# Nanobody variants against a cupin domain-containing protein from Hyphomicrobiales

Target: MPRPLLIDPKDCADEKWSDPNRGSYRYRQMLSSSVTDSDSFAAGIMAFSAGDQWAVHRHPEAEIYFGLEGEADVEVDGRLYRLKPETLLFIPGGSFHGVPPTPGRFRFFYAFATDRLENISYTFRDEA

Starting nanobody, numbered sequentially along the chain: EVQLVESGGGLVQAGGSLRLSCVASGILVEEVVLAWYRQPPGNERDWVATIFGEKIHYADSVKGRFTVSRDNAKNTLYLQMNSLEPEDTATYYCWDFGGNIWGQGTLVTVSS

Predicted starting complex, target first:
């Protein structure tokens, strides 16, 4: 049975996506059954420097992004949405989404409706 | 099928100018996110600039020297490079973000 957790991102590992041609950002897994005793959410922070990107992909799980720092466009199903601090973008399960090269530093909180990030099956648009 | 074809590379003296072209097919340059990247010899690809609609963003290393433009009628993206430095020597690539499609690249060599 999961217990309450207070998680500081500076105590989380600083990670990179395995294929830099698909994603050049860094992220910190804060909540995921692979790193915490969780059974409902996978969540963390993604961080982009100027020119970092996240290739267009989809997965069955719905996702949210909540802006923390900086501004950048996020593509969802071919349309760009401007994510700013304190704005929330809901990405329906199965929607193609990605982050074009950002103009500067850009950070957001992400959360998936699943208990473990590593179980998410990513499909990249260039594979379809 | 999406294709991107870069051209306009060559040898140029430091301080000189060069204009690169990226001719697109299978997409409309005004409807998608496109970017210029460059790969210096023996190094990773570096982001240069991104364009979507009227928004253009540049890497700090090229701001004020490089200008991105496009000609929608010719379905072509341009990179105007001024005040070139030896550090600008690289293979320059055009990239379609949505399709993750790269062109073949065009080599720019800036001599001292």
């Amino acid at each position: 049975m999961p217990r309450p957790l207070l998680i500081d991102p500076k105590d989380c590992a600083d990670e990179k996506w395995s294929d830099p041609n698909r994603g050049s950002y860094r992220y910190r897994q804060m909540l995921s059954s692979s790193v915490t005793d969780s059974d409902s959410f996978a969540a963390g922070i993604m961080a982009f420097s100027a020119g970092d990107q996240w290739a267009v992909h989809r997965h069955p799980e719905a996702e949210i992004y909540f802006g923390l720092e900086g501004e950048a466009d996020v593509e969802v199903d071919g349309r760009l949405y401007r994510l700013k601090p304190e704005t929330l973008l809901f990405i329906p399960g199965g929607s193609f989404h990605g982050v074009p090269p950002t103009p500067g530093r850009f950070r957001f909180f992400y959360a998936f409706a699943t208990d473990r990030l590593e179980n998410i099956s990513y499909t990249f648009r260039d594979e379809a | 099928e999406v294709q991107l074809v870069e051209s306009g590379g060559g040898l140029v003296q430091a301080g000189g100018s060069l204009r690169l072209s990226c001719v697109a097919s299978g997409i409309l340059v005004e409807e998608v996110v496109l970017a210029w990247y460059r790969q210096p010899p023996g190094n990773e690809r570096d982001w240069v600039a991104t364009i979507f609609g009227e928004k253009i963003h540049y890497a700090d290393s090229v701001k004020g020297r490089f200008t991105v433009s496009r000609d929608n009628a010719k379905n072509t993206l341009y990179l105007q490079m001024n005040s070139l430095e030896p550090e600008d020597t690289a293979t320059y690539y055009c990239w379609d973000f949505g399709g993750n499609i790269w062109g073949q690249g065009t080599l720019v060599t800036v001599s001292s």

All structures and binding outcomes here are computed predictions, and none has been measured.

## Met95 and Pro97

Q: What happens with methionine in place of the binder's Trp95 and proline in place of Phe97?

A: The variant is predicted to bind far worse than the starting design. In the original CDR3, Trp95 rests against target Gln53 and Pro101, and Phe97 against Val56, Glu75 and Gly98 to Pro100. Without these rings the model finds no reliable pose, suggesting that one or both anchor the interface.

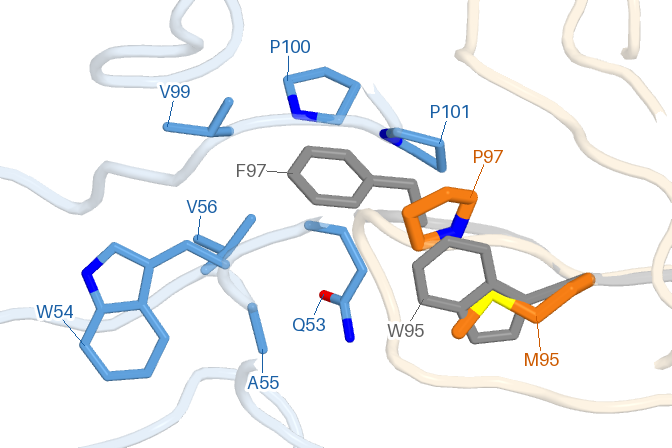
Pro97 and Met95 overlaid on the earlier pose near target Gln53, Val56 and Pro101, with old side chains gray, new ones orange and target residues blue. The close-ups each come from a single predicted structure, whose polar contacts are dashed; some don't hold up in repeat predictions, and the text doesn't count them.

## Ile33 and Lys100

Q: What about isoleucine in place of Val33 and lysine in place of Asn100?

A: Predicted binding is worse. Ile33 keeps valine's contact with target Pro100. Lys100 touches target Asn21 and Ala55 and forms a salt bridge with Glu127, but gives up asparagine's hydrogen bond to Asp126. Binder Phe97 also loses target Glu75, so the gains may not cover the losses.

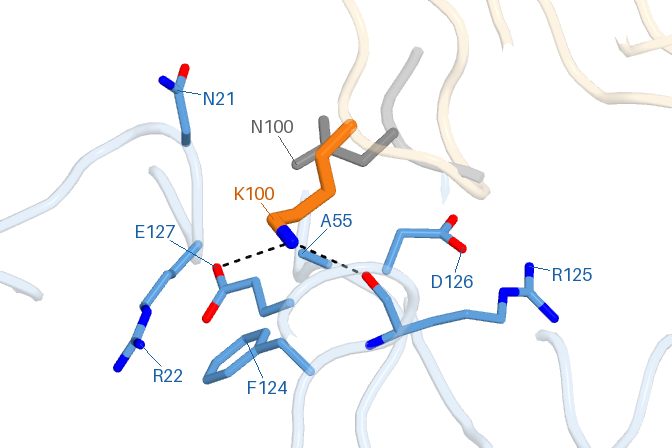
Lys100 with target Asn21, Ala55, Asp126 and Glu127.

## Tyr57, Asn97, Phe98 and Asp99

Q: How does the binder fare with tyrosine in place of His57, asparagine in place of Phe97, phenylalanine in place of Gly98 and aspartate in place of Gly99?

A: It is far less likely to bind, by the model, and has no dependable pose. His57 had lain against target Pro103, while the glycines only grazed the target. A small polar residue on Phe97's largely nonpolar patch is one plausible cause.

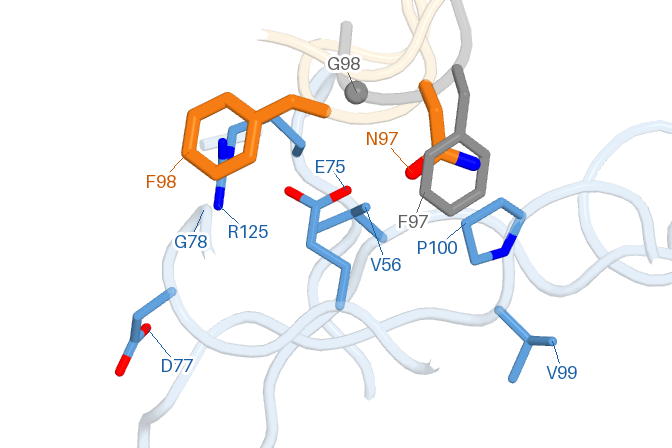
Asn97 and Phe98 with target Val56, Glu75, Pro100 and Arg125.

## Gly52, Tyr95, Leu97 and Ser100

Q: What follows from glycine in place of Phe52, tyrosine in place of Trp95, leucine in place of Phe97 and serine in place of Asn100?

A: Predicted binding is much worse, and the placement is uncertain. Glycine removes the ring that covered target Leu80, and the other mutations all shrink contacting side chains. Their combined loss of surface may be too great.

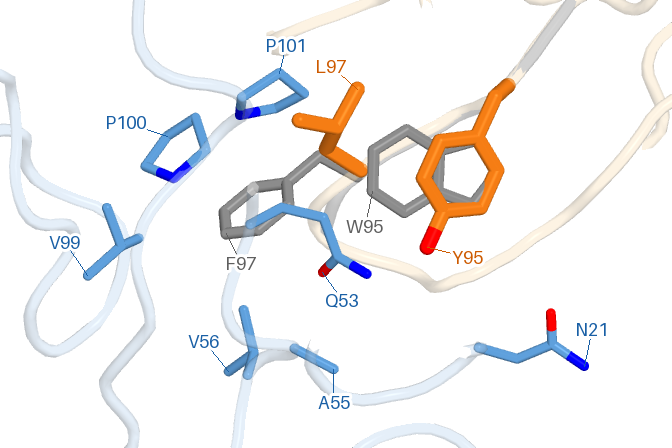
Leu97 and Tyr95 overlaid on the earlier pose near target Gln53, Val56 and Pro101.

## Glu97 and Glu100

Q: What does glutamate do in place of both Phe97 and Asn100?

A: The model makes binding far less likely and settles on no trustworthy pose. The new negative charges replace residues beside target Glu75 and Asp126, so repulsion may compound the loss of the ring.

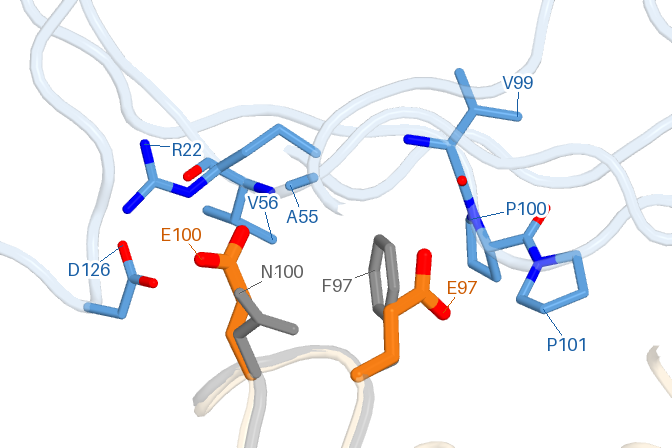
Glu97 and Glu100 overlaid on the earlier pose near target Val56, Pro100 and Asp126.

## Arg55 and Ala98

Q: What about arginine in place of Lys55 and alanine in place of Gly98?

A: This variant is predicted to bind better and becomes the running best. Like lysine, Arg55 in CDR2 forms a salt bridge with target Asp73, close to the similarly charged Arg82. Ala98 brushes target Val56 and Arg125 as glycine did, and now Glu75. Such similar contacts do not explain the gain.

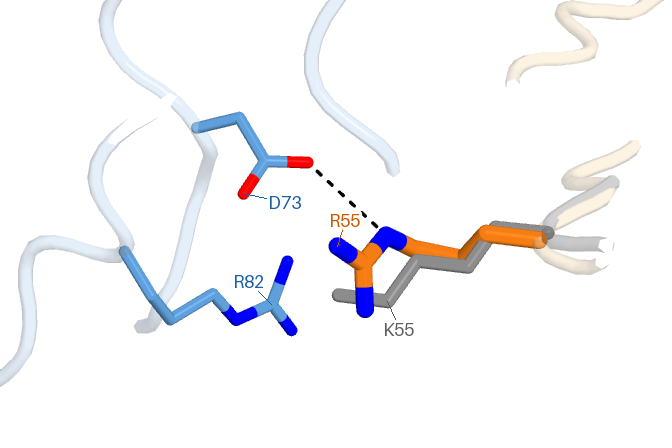
Arg55 with target Asp73 and Arg82.

## Tyr52 and Tyr99

Q: What comes of tyrosine in place of both Phe52 and Gly99?

A: Binding is more likely, by the model, and both mutations join the running best. Tyr52 keeps a ring on target Leu80. Where glycine only skimmed target Asp126, Tyr99 lies against Arg125. Aromatic rings suit arginine's flat charged group, so this contact may help, though neither mutation is tested alone.

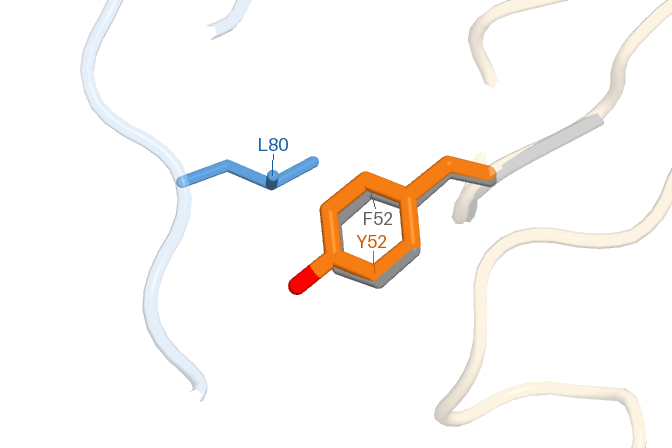
Tyr52 with target Leu80.

## Asn50, Phe52, Met98 and Thr100

Q: What happens with asparagine in place of Thr50, phenylalanine in place of Tyr52, methionine in place of Ala98 and threonine in place of Asn100?

A: The variant is predicted to bind far worse than the running best. Yet Asn50 hydrogen-bonds to the backbone of target Pro101, which threonine hardly touched. Phe52 still covers Leu80, Met98 leans on Arg125, and Thr100 keeps the bond to Asp126. These contacts leave the drop unexplained.

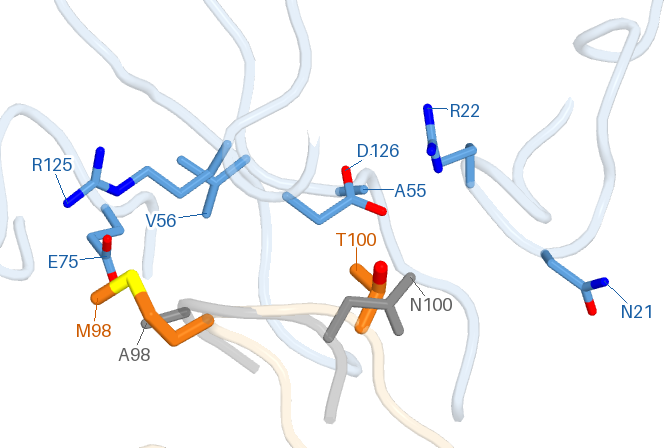
Thr100 and Met98 with target Ala55, Arg125 and Asp126.

## Ile50, Leu52, Tyr55 and Asn99

Q: What about isoleucine in place of Thr50, leucine in place of Tyr52, tyrosine in place of Arg55 and asparagine in place of Tyr99?

A: The model expects worse binding. Ile50 presses on target Pro101, and Leu52 reaches Pro100 as well as Leu80. However, the salt bridge to Asp73 disappears, Asn99 only grazes Arg125, and binder Trp47 loses target Ala50 and Pro101. These losses probably outweigh the added packing.

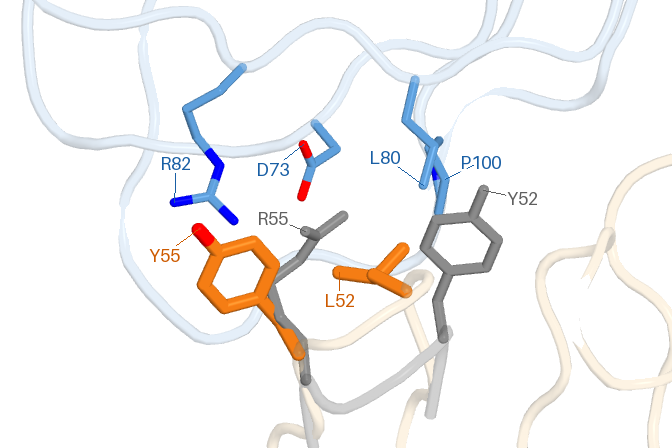
Leu52 and Tyr55 with target Asp73, Leu80, Arg82 and Pro100.

## Ser50 and Gln52

Q: How does the binder fare with serine in place of Thr50 and glutamine in place of Tyr52?

A: Predicted binding is about the same, and the running best stays. Serine, like threonine, scarcely meets target Pro101. Gln52 retains Leu80, adds Pro100 and hydrogen-bonds to Asp73, which may make up for the missing ring.

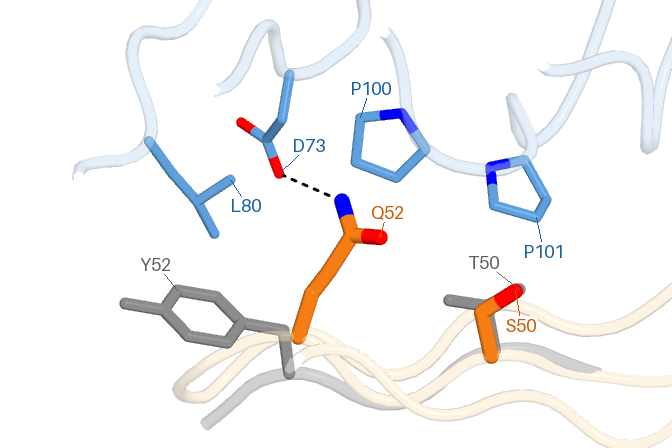
Gln52 and Ser50 with target Asp73, Leu80, Pro100 and Pro101.

## Lys55 and Thr100

Q: What follows from lysine in place of Arg55 and threonine in place of Asn100?

A: This variant is less likely to bind, by the model. Lysine preserves the salt bridge to target Asp73, but here Thr100 loses Asp126 and only brushes Asn21 and Ala55. The lost hydrogen bond may matter, although the return to lysine could too.

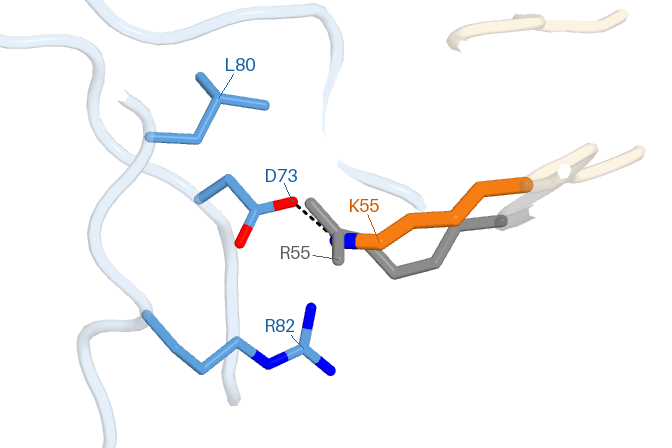
Lys55 with target Asp73, Leu80 and Arg82.

## Ile52 and Leu97

Q: What about isoleucine in place of Tyr52 and leucine in place of Phe97?

A: Worse binding is predicted. Ile52 keeps target Leu80 and adds Pro100. Leu97 covers much of phenylalanine's patch and forms a backbone hydrogen bond with target Val56, but loses Gly98. Binder Asn100 also lets go of target Asp126, hinting that leucine seats the loop differently.

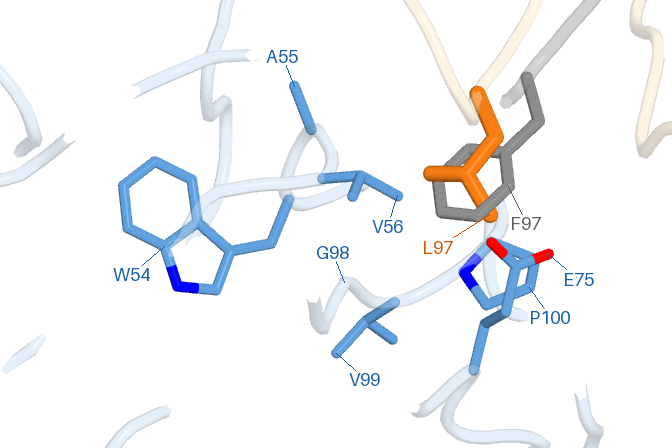
Leu97 with target Ala55, Val56, Glu75, Val99 and Pro100.

## Arg52 and Lys100

Q: What happens with arginine in place of Tyr52 and lysine in place of Asn100?

A: Binding becomes far less likely in the model, with no convincing pose. Long, charged side chains replace the ring on target Leu80 and the amide bonded to Asp126. Arg52 may also add too much positive charge near binder Arg55 and target Arg82.

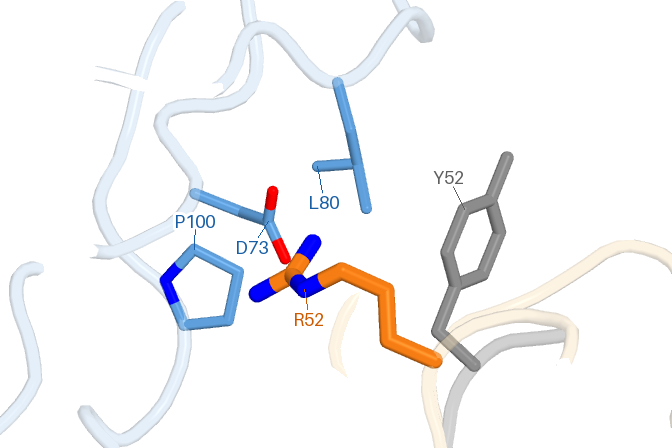
Arg52 overlaid on the earlier pose near target Asp73, Leu80 and Pro100.

## Met33 and Tyr50

Q: What comes of methionine in place of Val33 and tyrosine in place of Thr50?

A: The variant is predicted to bind much worse. Met33 still meets target Pro100, and Tyr50 turns a glancing contact with Pro101 into close packing. The contacts show no clear fault, though the larger side chains may crowd these prolines.

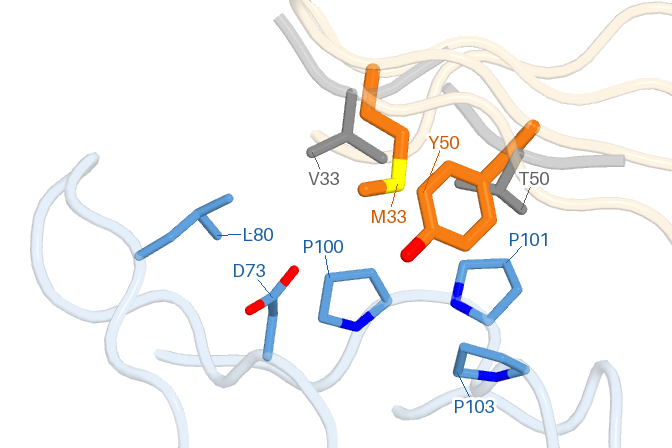
Met33 and Tyr50 with target Leu80, Pro100, Pro101 and Pro103.

## Phe50 and Phe57

Q: What does phenylalanine do in place of both Thr50 and His57?

A: By the model, binding is far less likely. Phe50 lies against target Pro101 and Thr102, while Phe57 keeps histidine's contact with Pro103. Every variant that enlarges residue 50 has fared worse, which suggests limited room, although each carries other mutations.

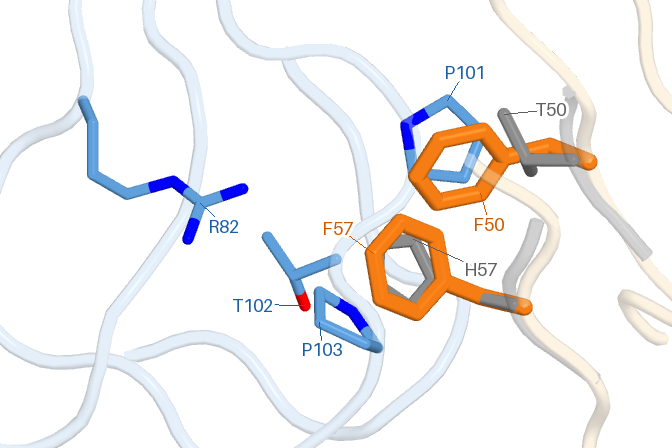
Phe50 and Phe57 with target Pro101, Thr102 and Pro103.

## Ile33, Asp54, Thr56 and Asp57

Q: What about isoleucine in place of Val33, aspartate in place of Glu54, threonine in place of Ile56 and aspartate in place of His57?

A: Predicted binding is better, making this the running best. Ile33 in CDR1 reaches target Leu80 as well as Pro100, Asp57 keeps Pro103, and residues 54 and 56 still have no lasting target contact. Binder Tyr37 and Asn100 gain hydrogen bonds to the backbones of target Gly51 and Asn21, respectively. The extra packing may help, but Ile33 and both bonds also occur in poorer variants, so no single change earns the credit.

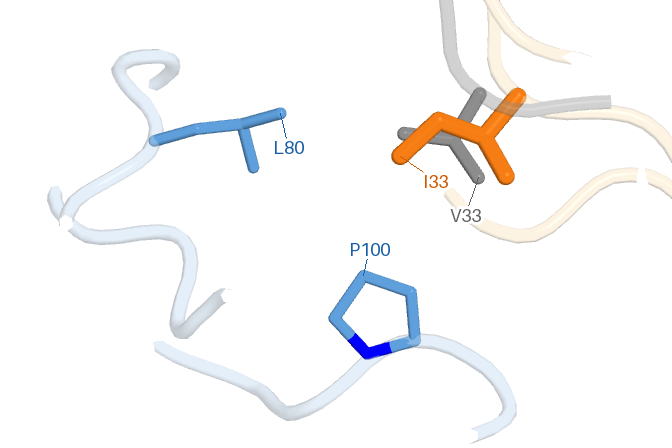
Ile33 with target Leu80 and Pro100.

## What this target wants

The best design overall carries Ile33, Tyr52, Asp54, Arg55, Thr56, Asp57, Ala98 and Tyr99. It is predicted to bind far better than the start, with a confidently modelled interface.

Its sequence: EVQLVESGGGLVQAGGSLRLSCVASGILVEEVILAWYRQPPGNERDWVATIYGDRTDYADSVKGRFTVSRDNAKNTLYLQMNSLEPEDTATYYCWDFAYNIWGQGTLVTVSS

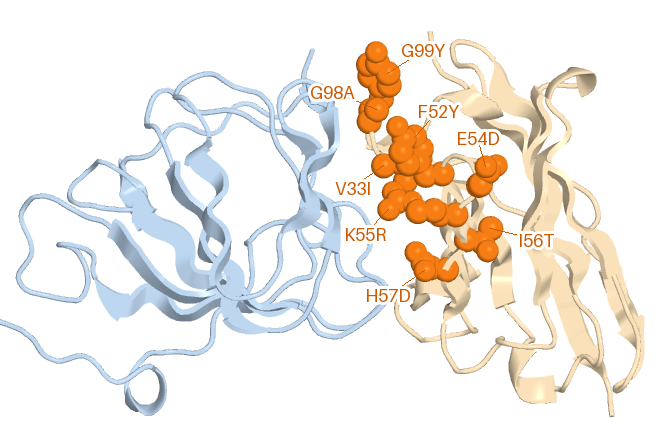
The final complex, with the target pale blue, the binder pale orange and side chains that differ from the start as orange spheres.

The predictions favor aromatic cover for the target's proline-rich loop and its neighbors: binder Phe97 on Val56 and Gly98 to Pro100, Trp95 on Gln53 and Pro101, and framework Trp47 on Ala50, Gly51, Pro101 and Pro103. Binder Ile33 and Tyr52 cover target Leu80, with glutamine apparently tolerated at 52.

Around this core, they favor binder Arg55 paired with target Asp73, Tyr99 against Arg125, and Asn100 hydrogen-bonded to Asp126, with small side chains at binder positions 50 and 98.

They disfavor replacing Phe97 or Asn100, enlarging residue 50, and going bulkier than alanine at 98. These preferences are inferred from combined mutations, and added contacts alone often fail to improve predicted binding.